Scientist: A phenylalanine just ahead of a glycine-rich tail marks this site on the thiamine biosynthesis protein ThiS from Bacillales. The binder is an antibody Fv.

The target sequence is MQVLINGVTMTIPIDTNTVVQLLEHLKLNKELAIVEVNQVILQPEERDNTPIKEQDKIEIVQFVGGG

The starting design is VH: QVQLVQSGAEVKKPGSSVKVSCKASGGTSKHFYVSWVRQAPGQGLEYLGYIVPPKDIARYNQKFKGRVTITADKSTSTAYMELSSLRSEDTAVYYCARTDTDVITGSVSDYWGQGTMVTVSS VL: DVVMTQSPLSLPVTLGQPASISCRSSQSLDDEKKFSILYWFQQRPGQSPRRLIYKISIRDSGVPDRFSGSGSGTDFTLKISRVEAEDVGVYYCMQENIESGTFGQGTKLEIK

Colleague: The structures are computed, and every effect on binding reflects a calculated interface score rather than a measurement. H: and L: mark the binder's heavy and light chains, and unprefixed residues are the target's. Numbering runs sequentially along each chain. Each trial modifies the parent sequence, meaning the best design so far.

Scientist: In CDR-L1, L:Phe35 rests against Asn29 and Leu32. What does L:Phe35Ala do?

Colleague: Predicted binding is about the same, so the parent sequence stays. Alanine touches Glu31 and Leu32, suggesting that this target loop doesn't require a ring.

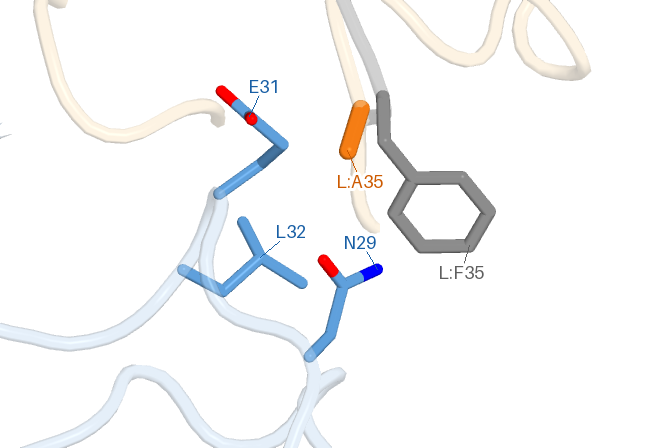
L:Phe35Ala near Asn29, Glu31 and Leu32, with the old side chain gray, the new one orange and target residues blue. Throughout, dashed lines are the polar contacts of just the one model drawn; the text counts only contacts that most of the models share.

Scientist: And H:Tyr33Phe, where CDR-H1 lies against Phe63?

Colleague: It is roughly level by the score and isn't kept. The ring still meets Phe63, so the hydroxyl seems dispensable in this parent sequence.

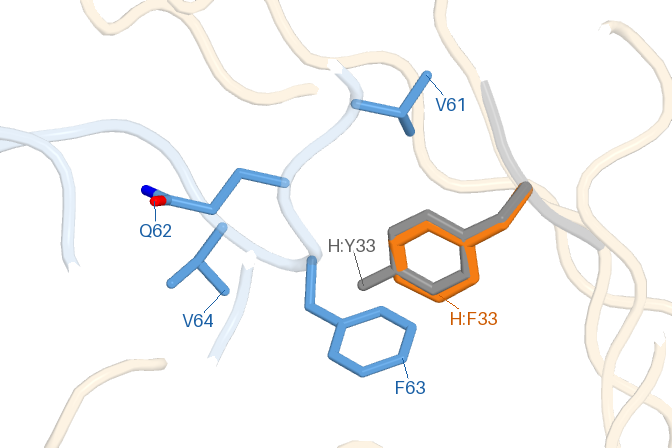
H:Tyr33Phe beside Phe63 and Val64.

Scientist: L:Ile37 in CDR-L1 contacts Leu32, Phe63 and Val64. How does L:Ile37Glu fare?

Colleague: Modelled stability hardly changes, and isoleucine stays. Glutamate retains Leu32 and Val64, while a hydrogen bond to Asn29 may offset losing Phe63.

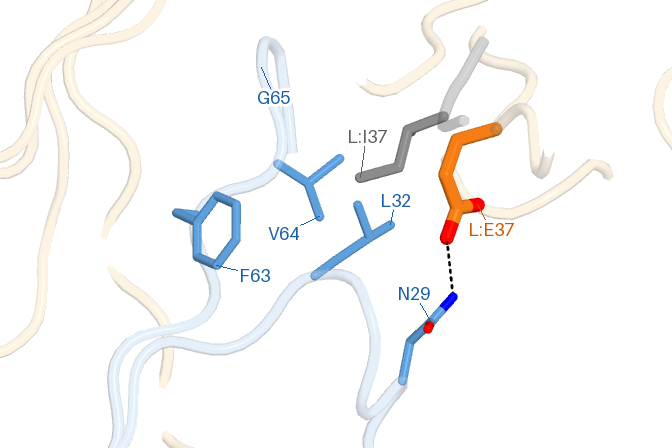
L:Ile37Glu among Asn29, Leu32, Phe63 and Val64.

Scientist: What if H:Tyr33Asp replaces the ring on Phe63 with an acid?

Colleague: That is predicted to bind worse. No reliable pose emerges, so I can only infer that a short, charged side chain is a poor partner for phenylalanine.

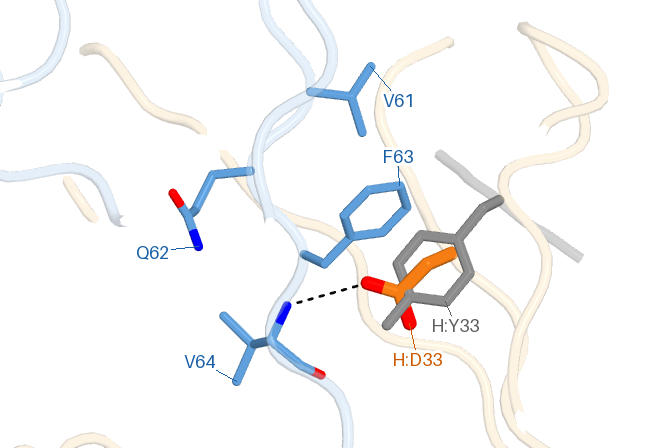
H:Tyr33Asp with Val61, Gln62, Phe63 and Val64.

Scientist: And H:Tyr33Arg, putting a positive charge at the same Phe63 contact?

Colleague: It is inferior by the score, again with an uncertain pose. Both charges lose where phenylalanine holds level, which suggests a preference for an uncharged ring. Tyrosine remains.

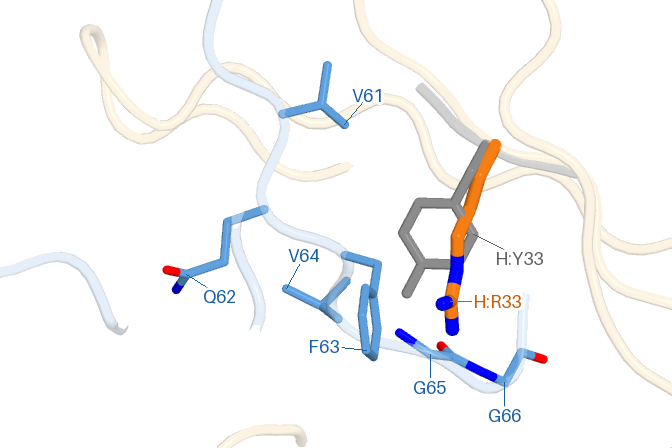
H:Tyr33Arg with the target stretch from Val61 to Gly66.

Scientist: H:His31 in CDR-H1 hydrogen-bonds to Asn6 and Glu59 and leans on Val61. What about H:His31Arg?

Colleague: The score is essentially unchanged, so histidine stays. Arginine bonds to Asn6 and forms a salt bridge with Glu59, but the Val61 contact goes, as does the bond from H:Thr101 to the Gln62 backbone. The gains and losses may cancel.

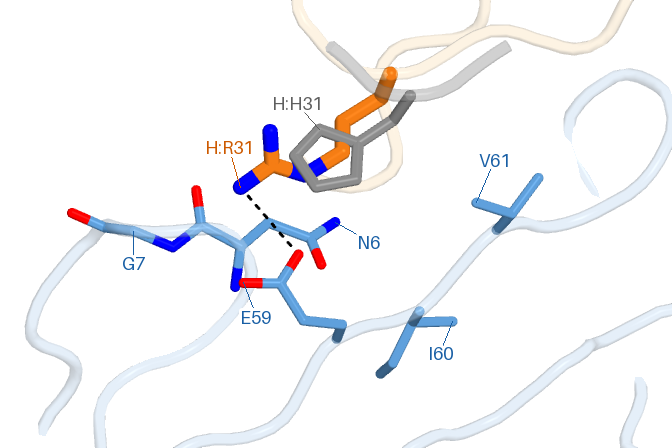
H:His31Arg near Asn6, Glu59 and Val61.

Scientist: L:Tyr39 in CDR-L1 sits against Val64. Does L:Tyr39Phe matter?

Colleague: It is predicted to bind about equally well and isn't adopted. Phenylalanine keeps the Val64 contact, which apparently needs no hydroxyl.

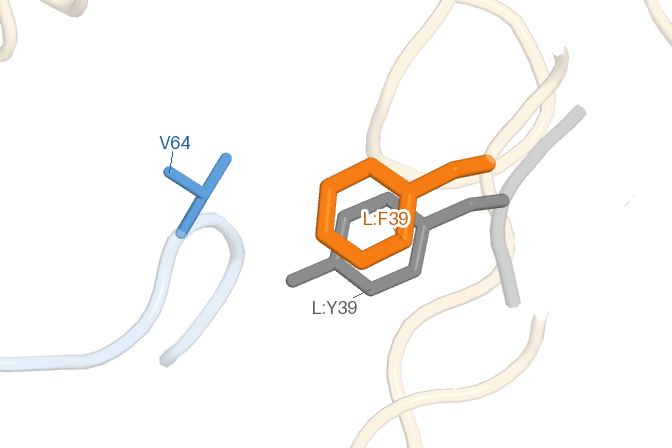
L:Tyr39Phe beside Val64.

Scientist: In CDR-L2, L:Lys55 touches Gly65 and hydrogen-bonds to the Gly67 backbone. What happens with L:Lys55His?

Colleague: The mutation is predicted to stabilize the complex and enters the parent sequence. Yet histidine makes no persistent target contact here, and L:Ile37 loses Phe63. The contacts don't explain the gain.

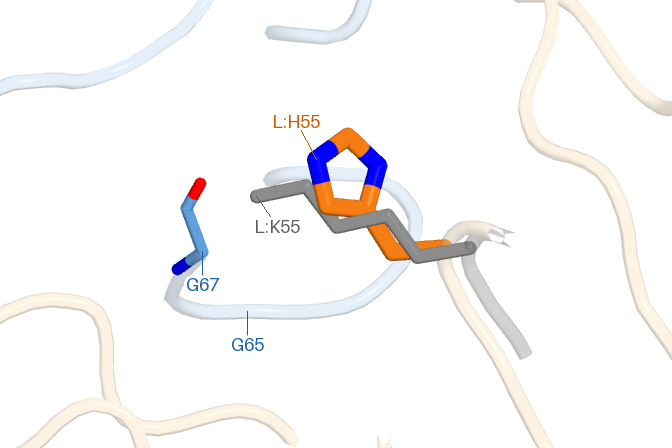
L:Lys55His with Gly65 and Gly67.

Scientist: How about L:Phe35Pro, replacing the ring against Asn29 and Leu32?

Colleague: It is superior by the score and is carried forward. Proline touches the same residues, but the pose shifts. H:Tyr33 gains a hydrogen bond to the Val64 backbone, H:Tyr50 reaches Gly67 and H:Val52 reaches Phe63, while L:Ile37 leaves Leu32 and L:Ile98 leaves Phe63. Since alanine was neutral earlier, proline's constraint on the loop may matter more than removing the aromatic ring.

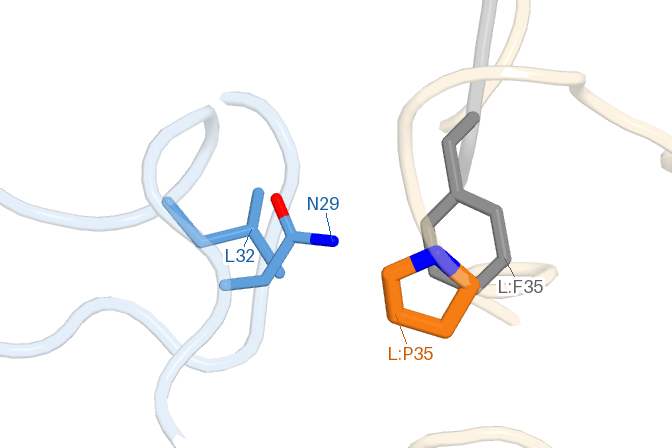
L:Phe35Pro near Asn29 and Leu32, with the old binder laid onto the new pose.

Scientist: Its neighbour L:Ser36 has no lasting contact with the target. What does L:Ser36Tyr give?

Colleague: Worse predicted binding, so serine stays. Tyrosine finds no steady partner either, and H:Tyr50 loses Gly67. The added bulk may disturb the fit indirectly.

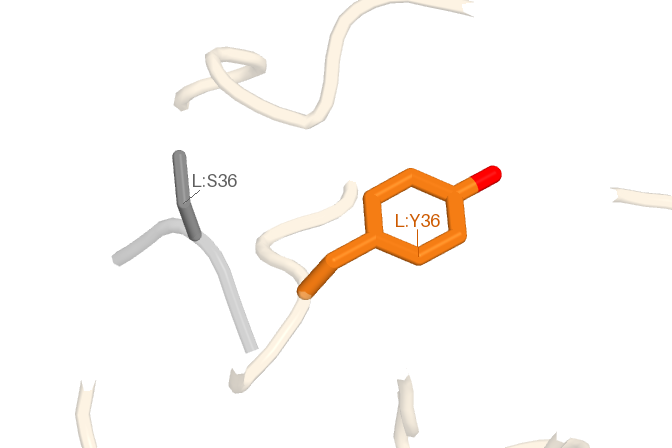
L:Ser36Tyr, with the old binder laid onto the new pose and no target residue close enough to draw.

Scientist: H:Phe32 in CDR-H1 only grazes Val61. And H:Phe32Tyr?

Colleague: The two are comparable by the score, and the parent sequence stands. Tyrosine also just brushes Val61, probably too peripheral for its hydroxyl to help.

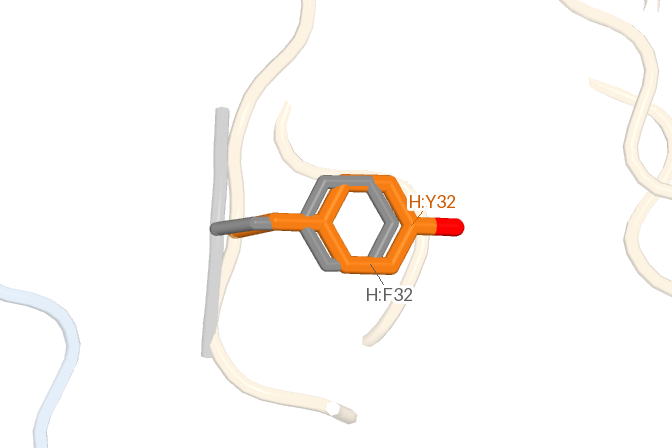
H:Phe32Tyr, with no target residue near enough to show.

Scientist: H:Val52 in CDR-H2 nestles against Ile34, Val61 and Phe63. What follows from H:Val52Gly?

Colleague: It is predicted to destabilize the complex and is dropped. Those contacts vanish, and H:His31 loses its bonds to Asn6 and Glu59. H:Lys30 gains a salt bridge to Glu36, H:Tyr50 meets Gly66 and H:Pro54 meets Ile34, but these apparently can't replace valine's cover of the hydrophobic patch.

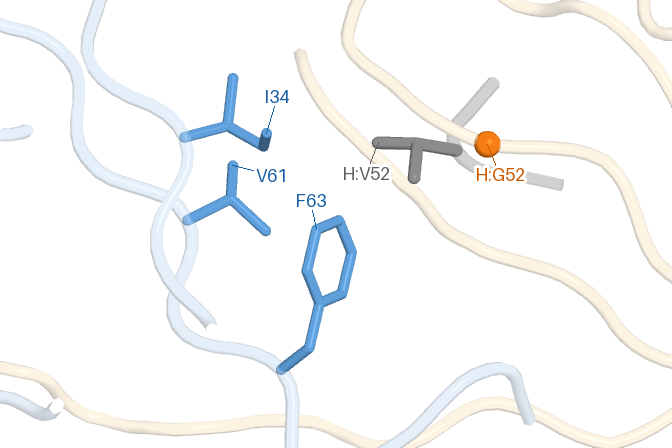
H:Val52Gly facing Ile34, Val61 and Phe63.

Scientist: L:Ile37 now lies against Gly65. How does L:Ile37Phe compare?

Colleague: By the score it is inferior, so isoleucine remains. The ring contacts Leu32, Gly65 and Gly66, and L:Tyr39 gains a bond to the Val64 backbone, but L:Glu96 loses Gly65. A larger side chain may nudge the tail out of position.

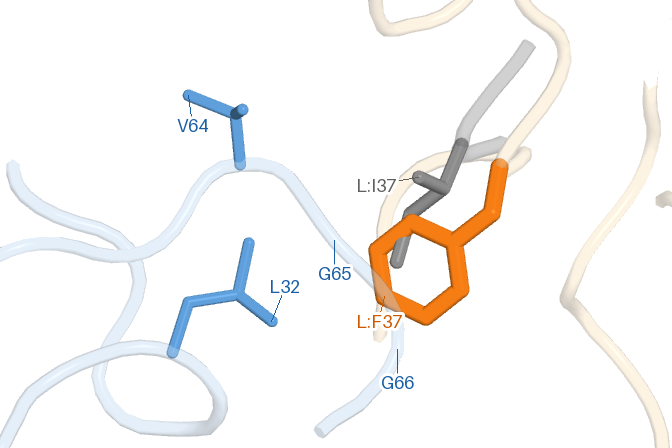
L:Ile37Phe among Leu32, Val64, Gly65 and Gly66.

Scientist: In CDR-H2, H:Lys55 forms a salt bridge with Glu36. What about H:Lys55Phe?

Colleague: This variant is predicted to bind better and becomes the parent sequence. The ring spreads across Ile34, Glu36, Ile41, Glu59 and Val61. Covering that largely strand-built face is probably worth more than a salt bridge competing with water.

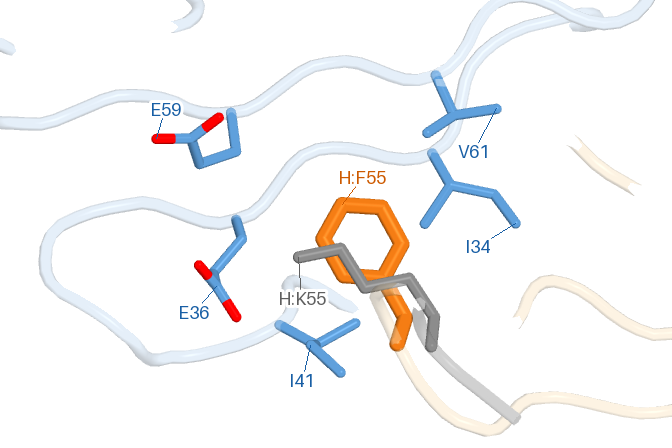
H:Lys55Phe with Ile34, Glu36, Ile41, Glu59 and Val61.

Scientist: Next door, H:Pro54 makes no consistent target contact. What does H:Pro54Ile do?

Colleague: It comes out superior by the score and is kept. Isoleucine only skims Glu59 and Val61, so contacts explain little. Replacing proline might let the loop settle differently.

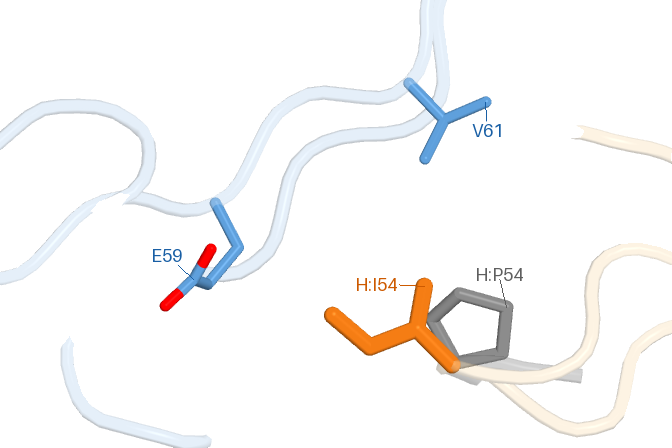
H:Pro54Ile near Glu59 and Val61.

Scientist: H:Phe55 covers Ile34, Glu36, Ile41, Glu59 and Val61. How does H:Phe55His fare?

Colleague: It is predicted to bind worse, so phenylalanine stays. Histidine reaches the same residues and adds a hydrogen bond to Glu36, but its smaller, polar ring probably suits the nonpolar side chains less well.

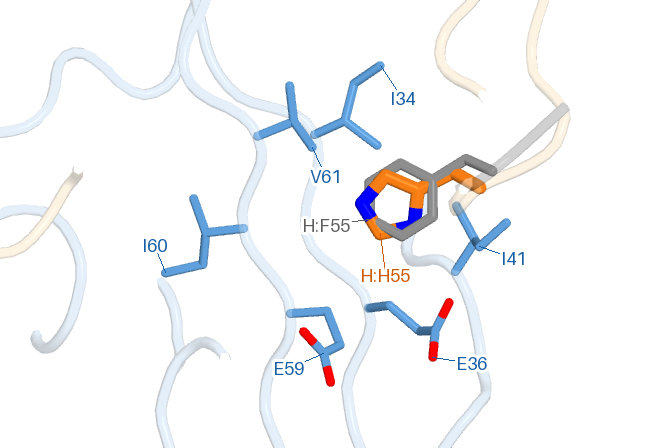
H:Phe55His with Ile34, Glu36, Ile41, Glu59 and Val61.

Scientist: And L:Ile37Trp, at the isoleucine touching Gly65?

Colleague: That mutation is expected to destabilize the complex and is set aside. Tryptophan contacts Leu32 and Gly66, while L:Tyr39 comes to rest on Gly65 and switches its backbone hydrogen bond from Gly65 to Val64. As with phenylalanine, bulk seems to rearrange the tail, whereas the slimmer glutamate was tolerated earlier.

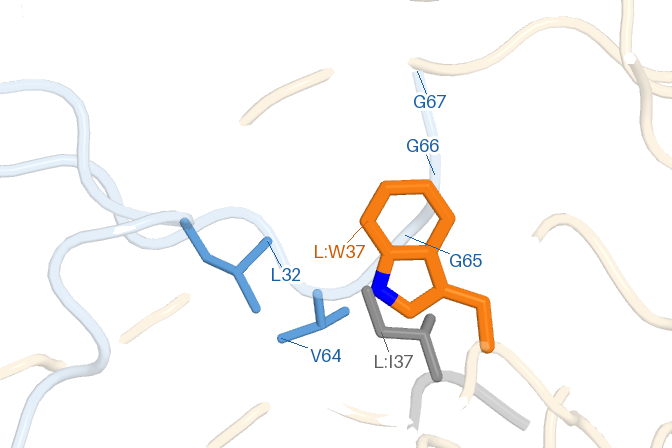
L:Ile37Trp near Leu32 and the tail from Val64 to Gly67.

Scientist: What about H:Phe55Val, replacing the ring that spans Ile34, Glu36, Ile41, Glu59 and Val61?

Colleague: Valine is inferior by the score and isn't kept. It holds Ile34, Glu36 and Ile41 but falls short of Glu59 and Val61, suggesting that reach matters as well as hydrophobicity.

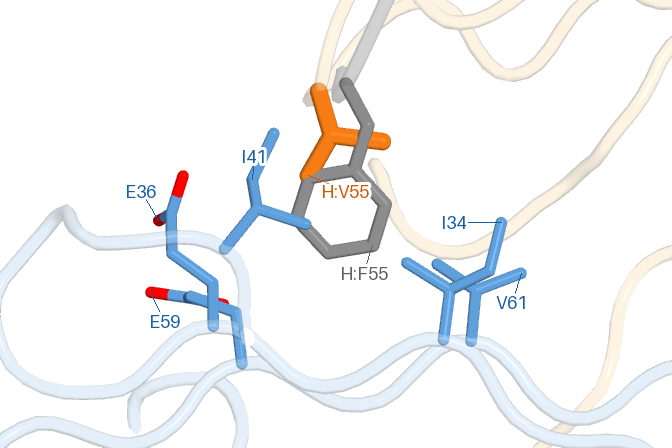
H:Phe55Val with Ile34, Glu36, Ile41, Glu59 and Val61.

Scientist: Which design ranks highest overall?

Colleague: The one carrying H:Pro54Ile/H:Lys55Phe/L:Phe35Pro/L:Lys55His. It is predicted to bind far better than the start, and its interface is modelled with confidence.

Its sequence is VH: QVQLVQSGAEVKKPGSSVKVSCKASGGTSKHFYVSWVRQAPGQGLEYLGYIVPIFDIARYNQKFKGRVTITADKSTSTAYMELSSLRSEDTAVYYCARTDTDVITGSVSDYWGQGTMVTVSS VL: DVVMTQSPLSLPVTLGQPASISCRSSQSLDDEKKPSILYWFQQRPGQSPRRLIYHISIRDSGVPDRFSGSGSGTDFTLKISRVEAEDVGVYYCMQENIESGTFGQGTKLEIK

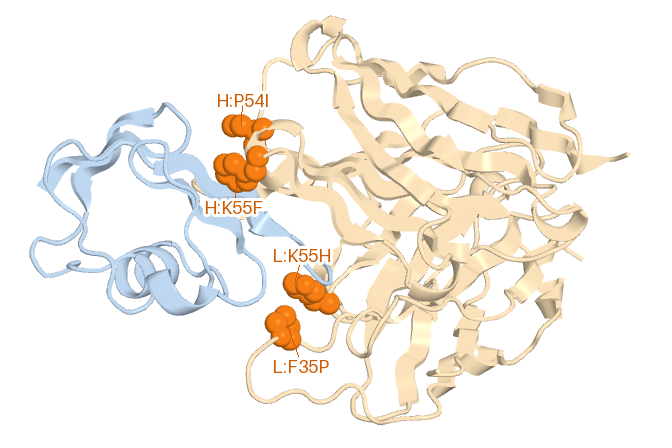
The whole final complex, with the target pale blue, the binder pale orange and side chains that differ from the start as orange spheres.

Scientist: So what does this target want from a binder?

Colleague: The predictions favor nonpolar cover over its strands. That means an uncharged aromatic at H:33 against Phe63, a side chain such as valine at H:52, and a large hydrophobic ring at H:55. They also favor isoleucine at H:54 and proline at L:35, perhaps for loop shape, and histidine at L:55, which in the final model touches Val64 and bonds to its backbone.

Around these, H:His31 supplies hydrogen bonds to Asn6 and Glu59, while L:Tyr39, L:Glu96 and H:Tyr50 bond to the backbone of the glycine tail. CDR-H3 adds hydrophobic contacts through H:Val103, H:Ile104 and H:Val108, though no trial tests them. The predictions argue against charge at H:33, glycine at H:52, smaller or more polar replacements for H:Phe55, and bulky aromatics at L:36 or L:37.